Nanobody variants against a Pseudomonadota restriction endonuclease

The target, a restriction endonuclease or possibly one domain of it: MKTKTQYIAPMSLWLVVRKRYNERGLFIEPAWVGVGDGKHDGPAIFTSRILAGIYAHMRNKYYASDDSNNWGIISLQKFDLLQHVRACNGKLFCMMTFGFSFEDAHSIIVKTGAPRIRYVPLPFEPPADTDEITFLFNQWAFDFIRNELRSIGLPKYEEELEAIDELSDDEFEATLKLAISRVNVCREPTERDKSLWGVYSPSHEAWISGDEIPCTSPDEHSARMMH

The starting nanobody (VHH): EVQVVESGGGLVQPGGSLRLSCAASGFDFDNDMSLLAWYRQAPGNQHERVAIISARGFTSYRDSVKGRFTISRDNAKNTGYLQMNSLKSEDTAVYYCATSQNGNLGTSKSDGYWGQGTQVTVSS

Structure prediction before any mutation:
Amino acid sequence: MKTKTQYIAPMSLWLVVRKRYNERGLFIEPAWVGVGDGKHDGPAIFTSRILAGIYAHMRNKYYASDDSNNWGIISLQKFDLLQHVRACNGKLFCMMTFGFSFEDAHSIIVKTGAPRIRYVPLPFEPPADTDEITFLFNQWAFDFIRNELRSIGLPKYEEELEAIDELSDDEFEATLKLAISRVNVCREPTERDKSLWGVYSPSHEAWISGDEIPCTSPDEHSARMMH
Amino acid sequence: EVQVVESGGGLVQPGGSLRLSCAASGFDFDNDMSLLAWYRQAPGNQHERVAIISARGFTSYRDSVKGRFTISRDNAKNTGYLQMNSLKSEDTAVYYCATSQNGNLGTSKSDGYWGQGTQVTVSS
């Protein structure tokens, strides 16, 4: 299906989706995340193909279900956010997801069947009655994400993302399997929030983690929207 | 108030060149969410986007003009440009500069600040 929205971001963006059927046929359901208040919710949009793949894998493995657990990934360019925003009274939040929360240096947190993500919420509020639109994602969000990655030792992670995007399906599946094999899963995390987060780095063949940057201003703190 | 004025249109032979200018007063060129685009409209057609440029230099072009047209912006002069080379008769249209401060720019004139347009005619 051809989207009427062009998205501008410094990297390819990815969604985790599953196919569902109703009386009108096939529809595509994105993984929906938020703070649980019904007002600051929206699709998880991944800055990395491999992180989206890991999220889909973990959700398929740990979220108990009969026939609805068939999560996969697609490029945001193939997804029509404009259709979805209309169902949300003209506004939703793009949860720009850039990493996973860790219980310890070796374990990602997978509570209630889905990995706990690190994200920046960005409003998507296109003008009414537009037939097609160019949407520029907030650029300071990517500056923030880049600084977070630099602080855990990955100043060039965006270059790895380009390489991952060019992998064949078979090469990507092999990379994904390696990433899964190199991390443990914690399903019963300690009861307090953790500051430890990280990503899988294909070039290092390793998970890289570290503590979040301490808040130094209200603007930087507000950009660190956490679950 | 943002005011947008286009200039540089005219009559040119096929294969010729023109440079369009977009003077955008009141537009905050230092805003990282700013977009500047060139649209065109031929008689009987809808507006179509020709090129777009973001504050940080991302560009995108309509396929039919790739390699022939170049969009640019000079923030110090509050001006955007469209360099049009190797012009063809099908490039004949009124060209509009459109701007946005919120990262959203669409085909509706209510989506941003638009100029009055400048005529480009490519004819032998």

The site centred on the target strand from Ile133 to Leu136. Around it lay Gln6 and Ile8 on another strand, a loop carrying Pro127, Asp129 and Thr130, and a helix bearing Gln139, Asp143 and Arg146. All structures and effects on binding here are a prediction model's presumably sensible guesses, and none was measured. Numbering runs sequentially along each chain and follows no antibody scheme. Each mutant was built from and compared with the parent, meaning the best design up to that point.

The first mutant, Asp32Glu in CDR1 with Arg56Leu in CDR2, was predicted to impair binding severely. In the parent, Asp32 sat near the like-charged target Asp143, while Arg56 formed a salt bridge with Asp143 and lay against target Gln139, albeit close to Arg146. The mutant could not be placed reliably. It plausibly kept the acidic repulsion while losing the compensating positive charge.

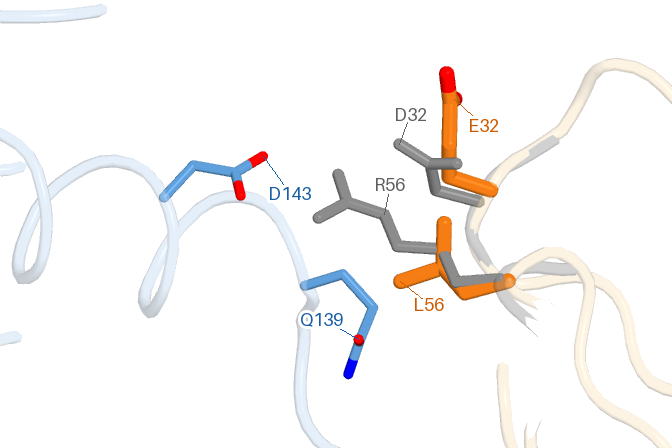
Arg56Leu and Asp32Glu laid onto the parent's pose near Gln139 and Asp143, with old side chains gray, new ones orange and target residues blue. Only one of the repeated predictions is pictured each time, with dashes for its possible hydrogen bonds; the text goes by what most predictions agree on, which may be fewer bonds.

Met33Gly, Arg56Lys and Asn104Ile together were expected to hurt. The parent's Met33, in CDR1, rested on target Phe137 and Asn138. Its Asn104, in CDR3, hydrogen-bonded to the target's Glu125 backbone and touched Pro127, Ile133 and Phe135. Glycine would forfeit the methionine's packing, but with three mutations and no dependable model of the complex, the blame could not be assigned.

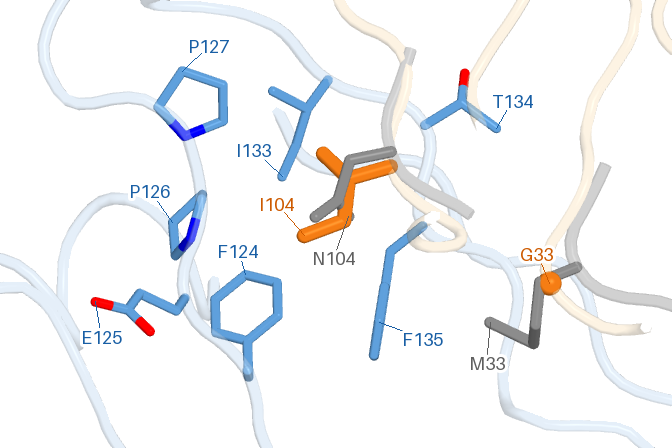
Asn104Ile and Met33Gly, with target Glu125, Pro127, Ile133 and Phe135.

Combining Arg56Lys with the CDR3 mutations Gln101Asp and Gly106Ser was predicted to be highly deleterious. Binder Gln101 had made no steady contact, and Gly106 only grazed target Thr130, Glu132 and Ile133. Lysine keeps arginine's charge but may reach target Asp143 less well. The binding mode was uncertain, so that remained conjecture.

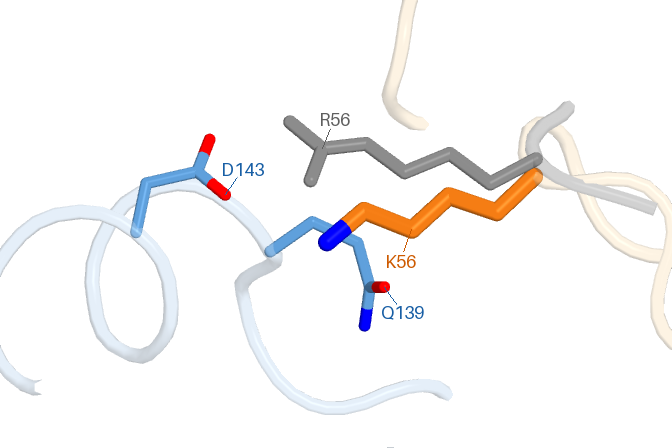
Arg56Lys on the parent's pose, beside target Gln139 and Asp143.

Asp32Leu, Ile52Lys and Thr107Ser were predicted to destabilize the complex greatly. Leucine removed the binder's negative charge near target Asp143, and Thr107 in CDR3 had hardly touched the target. Ile52 in CDR2, however, had packed against target Thr134. No trustworthy pose emerged, but burying a lysine's charge there could well be costly.

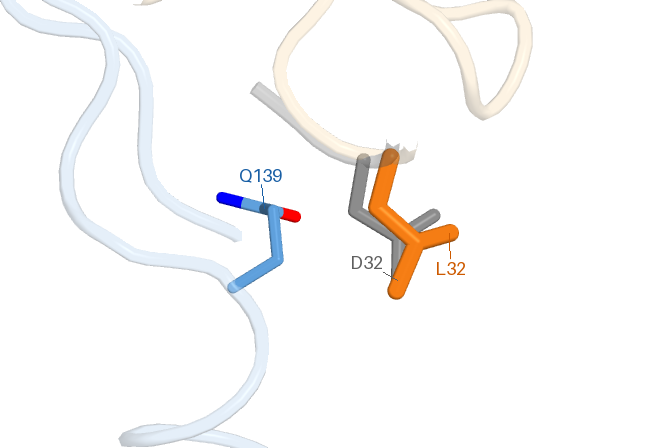
Asp32Leu on the parent's pose, beside target Gln139.

A mutant carrying Ile52Trp, Arg56Gln and Asn104Met was expected to hurt badly. Its placement was unresolved, leaving only the parent's contacts to reason from. Tryptophan may have been too bulky beside target Thr134, and glutamine could not preserve the salt bridge to target Asp143. The methionine's effect could not be separated from these.

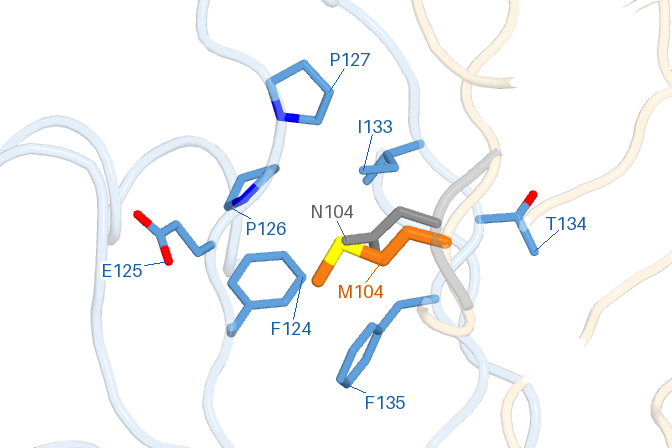
Asn104Met among target Glu125, Pro127, Ile133 and Phe135.

Ile52Val, Gly106Thr and Thr107Asn were predicted to improve binding substantially. Valine kept the contact with target Thr134, and binder Asn107 merely brushed target Glu132. Thr106 now packed against target Pro127, Thr130 and Ile133, suggesting that it filled space glycine had left empty, though it was not tested alone. Elsewhere, the binder's framework Arg49 gained a hydrogen bond to the target's Ile133 backbone, its Phe58 shifted from target Ile8 to Pro10, and its Asn104 lost touch with target Phe135. This mutant became the parent.

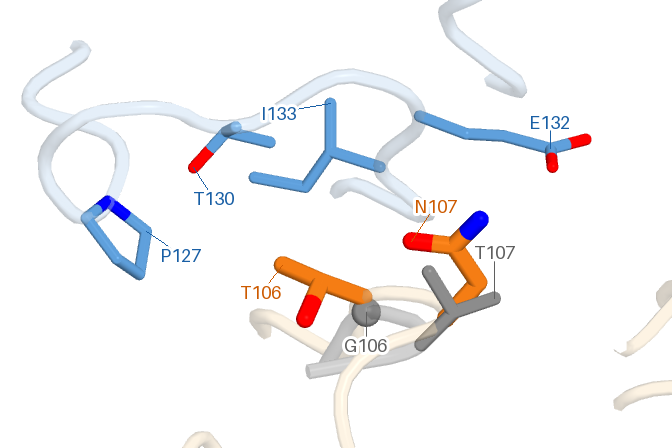
Gly106Thr and Thr107Asn, with target Pro127, Thr130, Glu132 and Ile133.

On that background, Met33Phe, Thr106Ala and Ser108Glu were predicted to be very harmful. Binder Met33 had been lying against target Leu136 and Asn138, while Ser108 had no stable partner. The model settled on no clear arrangement. A rigid ring may have fitted poorly in place of methionine, and alanine would give up much of the threonine's packing.

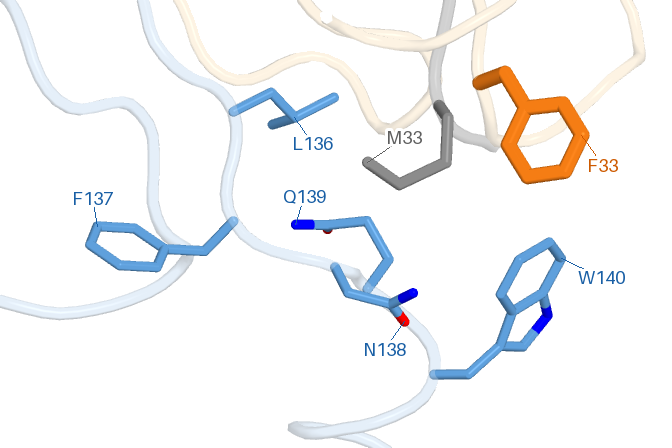
Met33Phe on the parent's pose, with target Leu136 through Trp140.

Pairing Asp32Phe with Leu105Asn was predicted to impair binding sharply. In this parent, Asp32 touched target Gln139, and Leu105 in CDR3 made a backbone-to-backbone hydrogen bond with target Thr134. Asparagine could make the same bond, but favors strand geometry less than leucine does. Without a reliable pose, the contacts did not settle the cause.

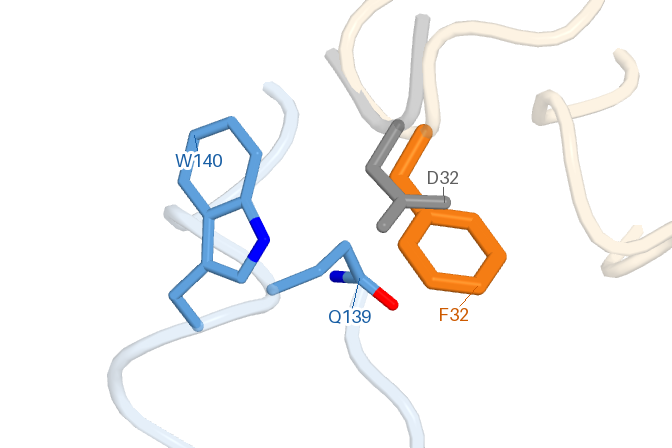
Asp32Phe on the parent's pose, near target Gln139 and Trp140.

Val52Ile, a reversion, together with Asn104Ile was expected to help. Binder residue 52 touched target Thr134 either way. Where Asn104 had packed only against target Ile133, isoleucine also reached Pro127 and Phe135, a nonpolar patch that should suit it. The binder's Met33 picked up target Phe137, its Asn107 settled against Glu132, and its Phe58 returned from Pro10 to Ile8, although its Ser54 lost Leu136. Both mutations were carried forward. Asn104Ile had also appeared in the second mutant, where its companions or the different background may have masked a benefit.

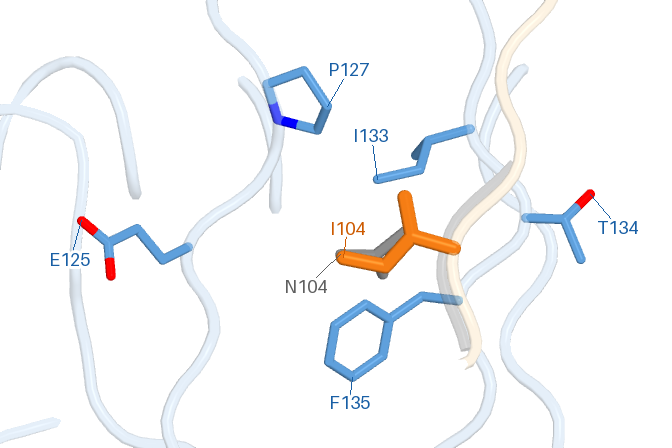
Asn104Ile, with target Pro127, Ile133 and Phe135.

Ser60Asp in CDR2, with Thr106Tyr and Asn107Gln, was predicted to be deleterious. Aspartate retained serine's hydrogen bond to target Gln6, and binder Gln107 added hydrogen bonds to the backbone of target Lys4, Glu132 and Ile133. Tyrosine kept target Thr130 and Ile133 but lost Pro127. That loss, or the cost of stripping water from aspartate, may have outweighed the gains, but the contacts alone did not explain the result.

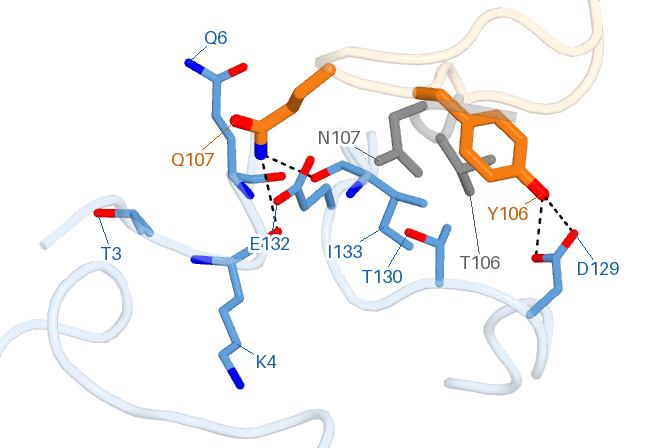
Thr106Tyr and Asn107Gln, with target Lys4, Thr130, Glu132 and Ile133.

Leu35His plus Thr106Gln was predicted to destabilize the complex markedly. Binder Leu35, in CDR1, had made a hydrophobic contact with target Leu136, and Thr106 had nestled among target Pro127, Thr130 and Ile133. Both replacements were more polar and differently shaped, which probably suited these spots less well, though the mutant's position on the target was uncertain.

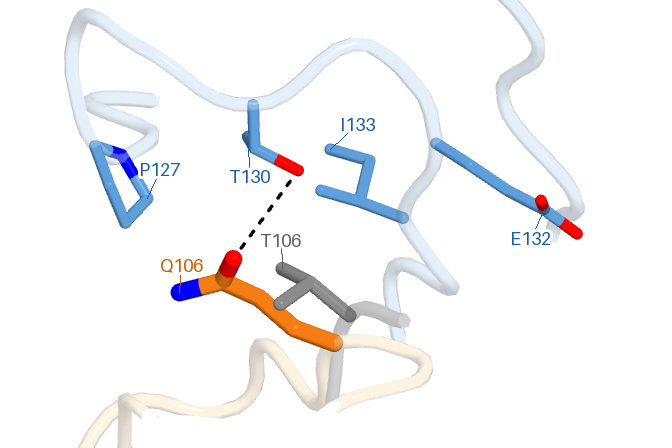
Thr106Gln, with target Pro127, Thr130, Glu132 and Ile133.

Met33Glu and Thr106Ser were expected to hurt a great deal. Methionine had spanned target Leu136, Phe137, Asn138 and Trp140, whereas glutamate offered only a hydrogen bond to Asn138. Serine, lacking threonine's methyl group, stayed against target Thr130 and Ile133 but lost Pro127. Both mutations shed nonpolar packing, the likeliest explanation.

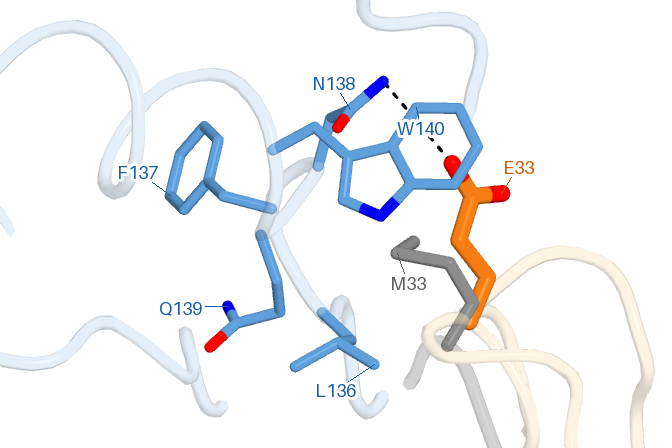
Met33Glu, with target Leu136 through Trp140.

The combination of Arg56Thr, Ile104Gly and Thr106Tyr was predicted to be severely harmful. No convincing complex was obtained. Judging from the parent, it would remove the salt bridge to target Asp143, uncover the patch at target Pro127, Ile133 and Phe135, and put a large ring where a compact threonine had fitted.

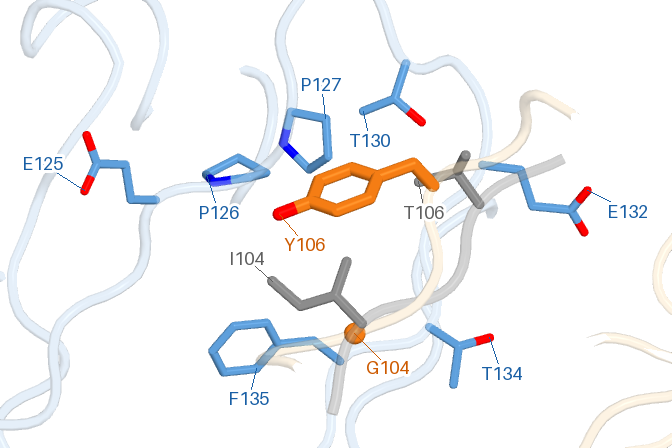
Thr106Tyr and Ile104Gly on the parent's pose, with target Pro127, Thr130 and Phe135.

Phe58Leu, Ile104Val and Lys109Arg were predicted to impair binding. In CDR2, phenylalanine had touched target Gln6 and Ile8, while leucine lay along Ile8, Ala9 and Pro10. Valine kept all of isoleucine's partners, and binder residue 109 had no steady contact before or after. The smaller valine perhaps filled its patch less snugly, but the contacts gave no clear reason.

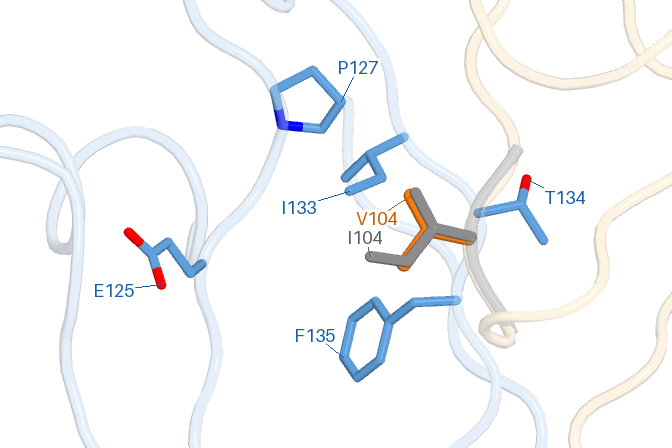
Ile104Val, with target Pro127, Ile133 and Phe135.

Ile52Val, Phe58Leu and Asp111His were predicted to be beneficial. Binder Val52 touched target Ile8 as well as Thr134, and Leu58 again lay along target Ile8, Ala9 and Pro10. In CDR3, histidine preserved aspartate's contact with target Pro127 and added a hydrogen bond to Asp129, an acidic residue it should complement better. The binder's Ser54 regained target Leu136 as its Met33 lost it, and its Ile104 and Thr106 both lost target Ile133. All three mutations were kept. Since Phe58Leu also featured in the previous mutant, the accompanying mutations presumably made the difference.

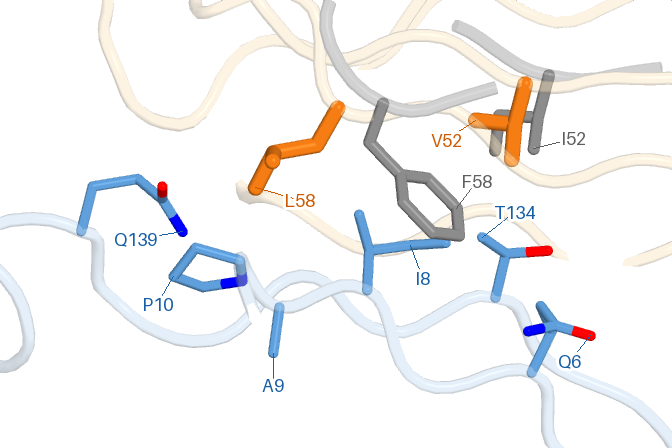
Phe58Leu and Ile52Val, with target Gln6, Ile8, Ala9, Pro10 and Thr134.

That mutant was the best overall and was predicted to bind far better than the start. It carried Ile52Val, Phe58Leu, Asn104Ile, Gly106Thr, Thr107Asn and Asp111His.

Its sequence: EVQVVESGGGLVQPGGSLRLSCAASGFDFDNDMSLLAWYRQAPGNQHERVAVISARGLTSYRDSVKGRFTISRDNAKNTGYLQMNSLKSEDTAVYYCATSQNGILTNSKSHGYWGQGTQVTVSS

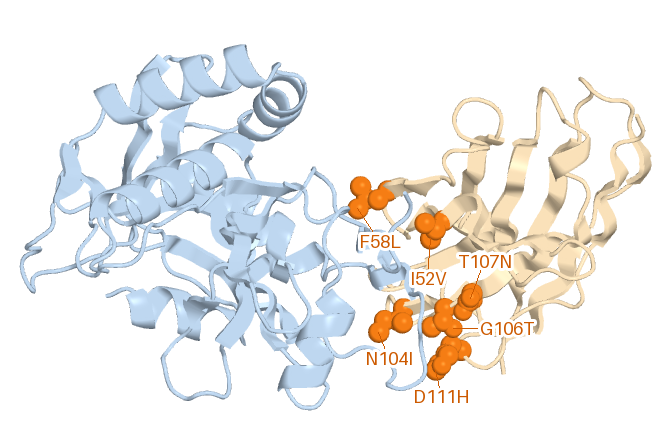
The whole final complex, with the target pale blue, the binder pale orange and side chains that differ from the start as orange spheres.

For this target, the predictions favored a CDR3 that paired with the central strand, through backbone hydrogen bonds from binder Gly103 and Leu105 to target Leu136 and Thr134, backed by the binder's Arg49. Around that pairing they favored isoleucine at binder position 104 over target Pro127 and Phe135, a compact threonine at 106 against target Thr130, and a hydrogen-bonding histidine at 111 facing target Asp129. Nonpolar side chains suited binder positions 33, 35, 52 and 58, with either valine or isoleucine acceptable at 52. Binder Ser60 and Arg56 supplied polar links to target Gln6 and Asp143, respectively.

The predictions disfavored mutants that replaced the binder's Arg56 or Met33, put charge or bulk at 52, made 35 or 105 polar, shrank Ile104 or exchanged Thr106. Extra hydrogen bonds did not guarantee a better predicted complex. Because every mutant carried several mutations, these preferences are firmer for the combinations than for any single position.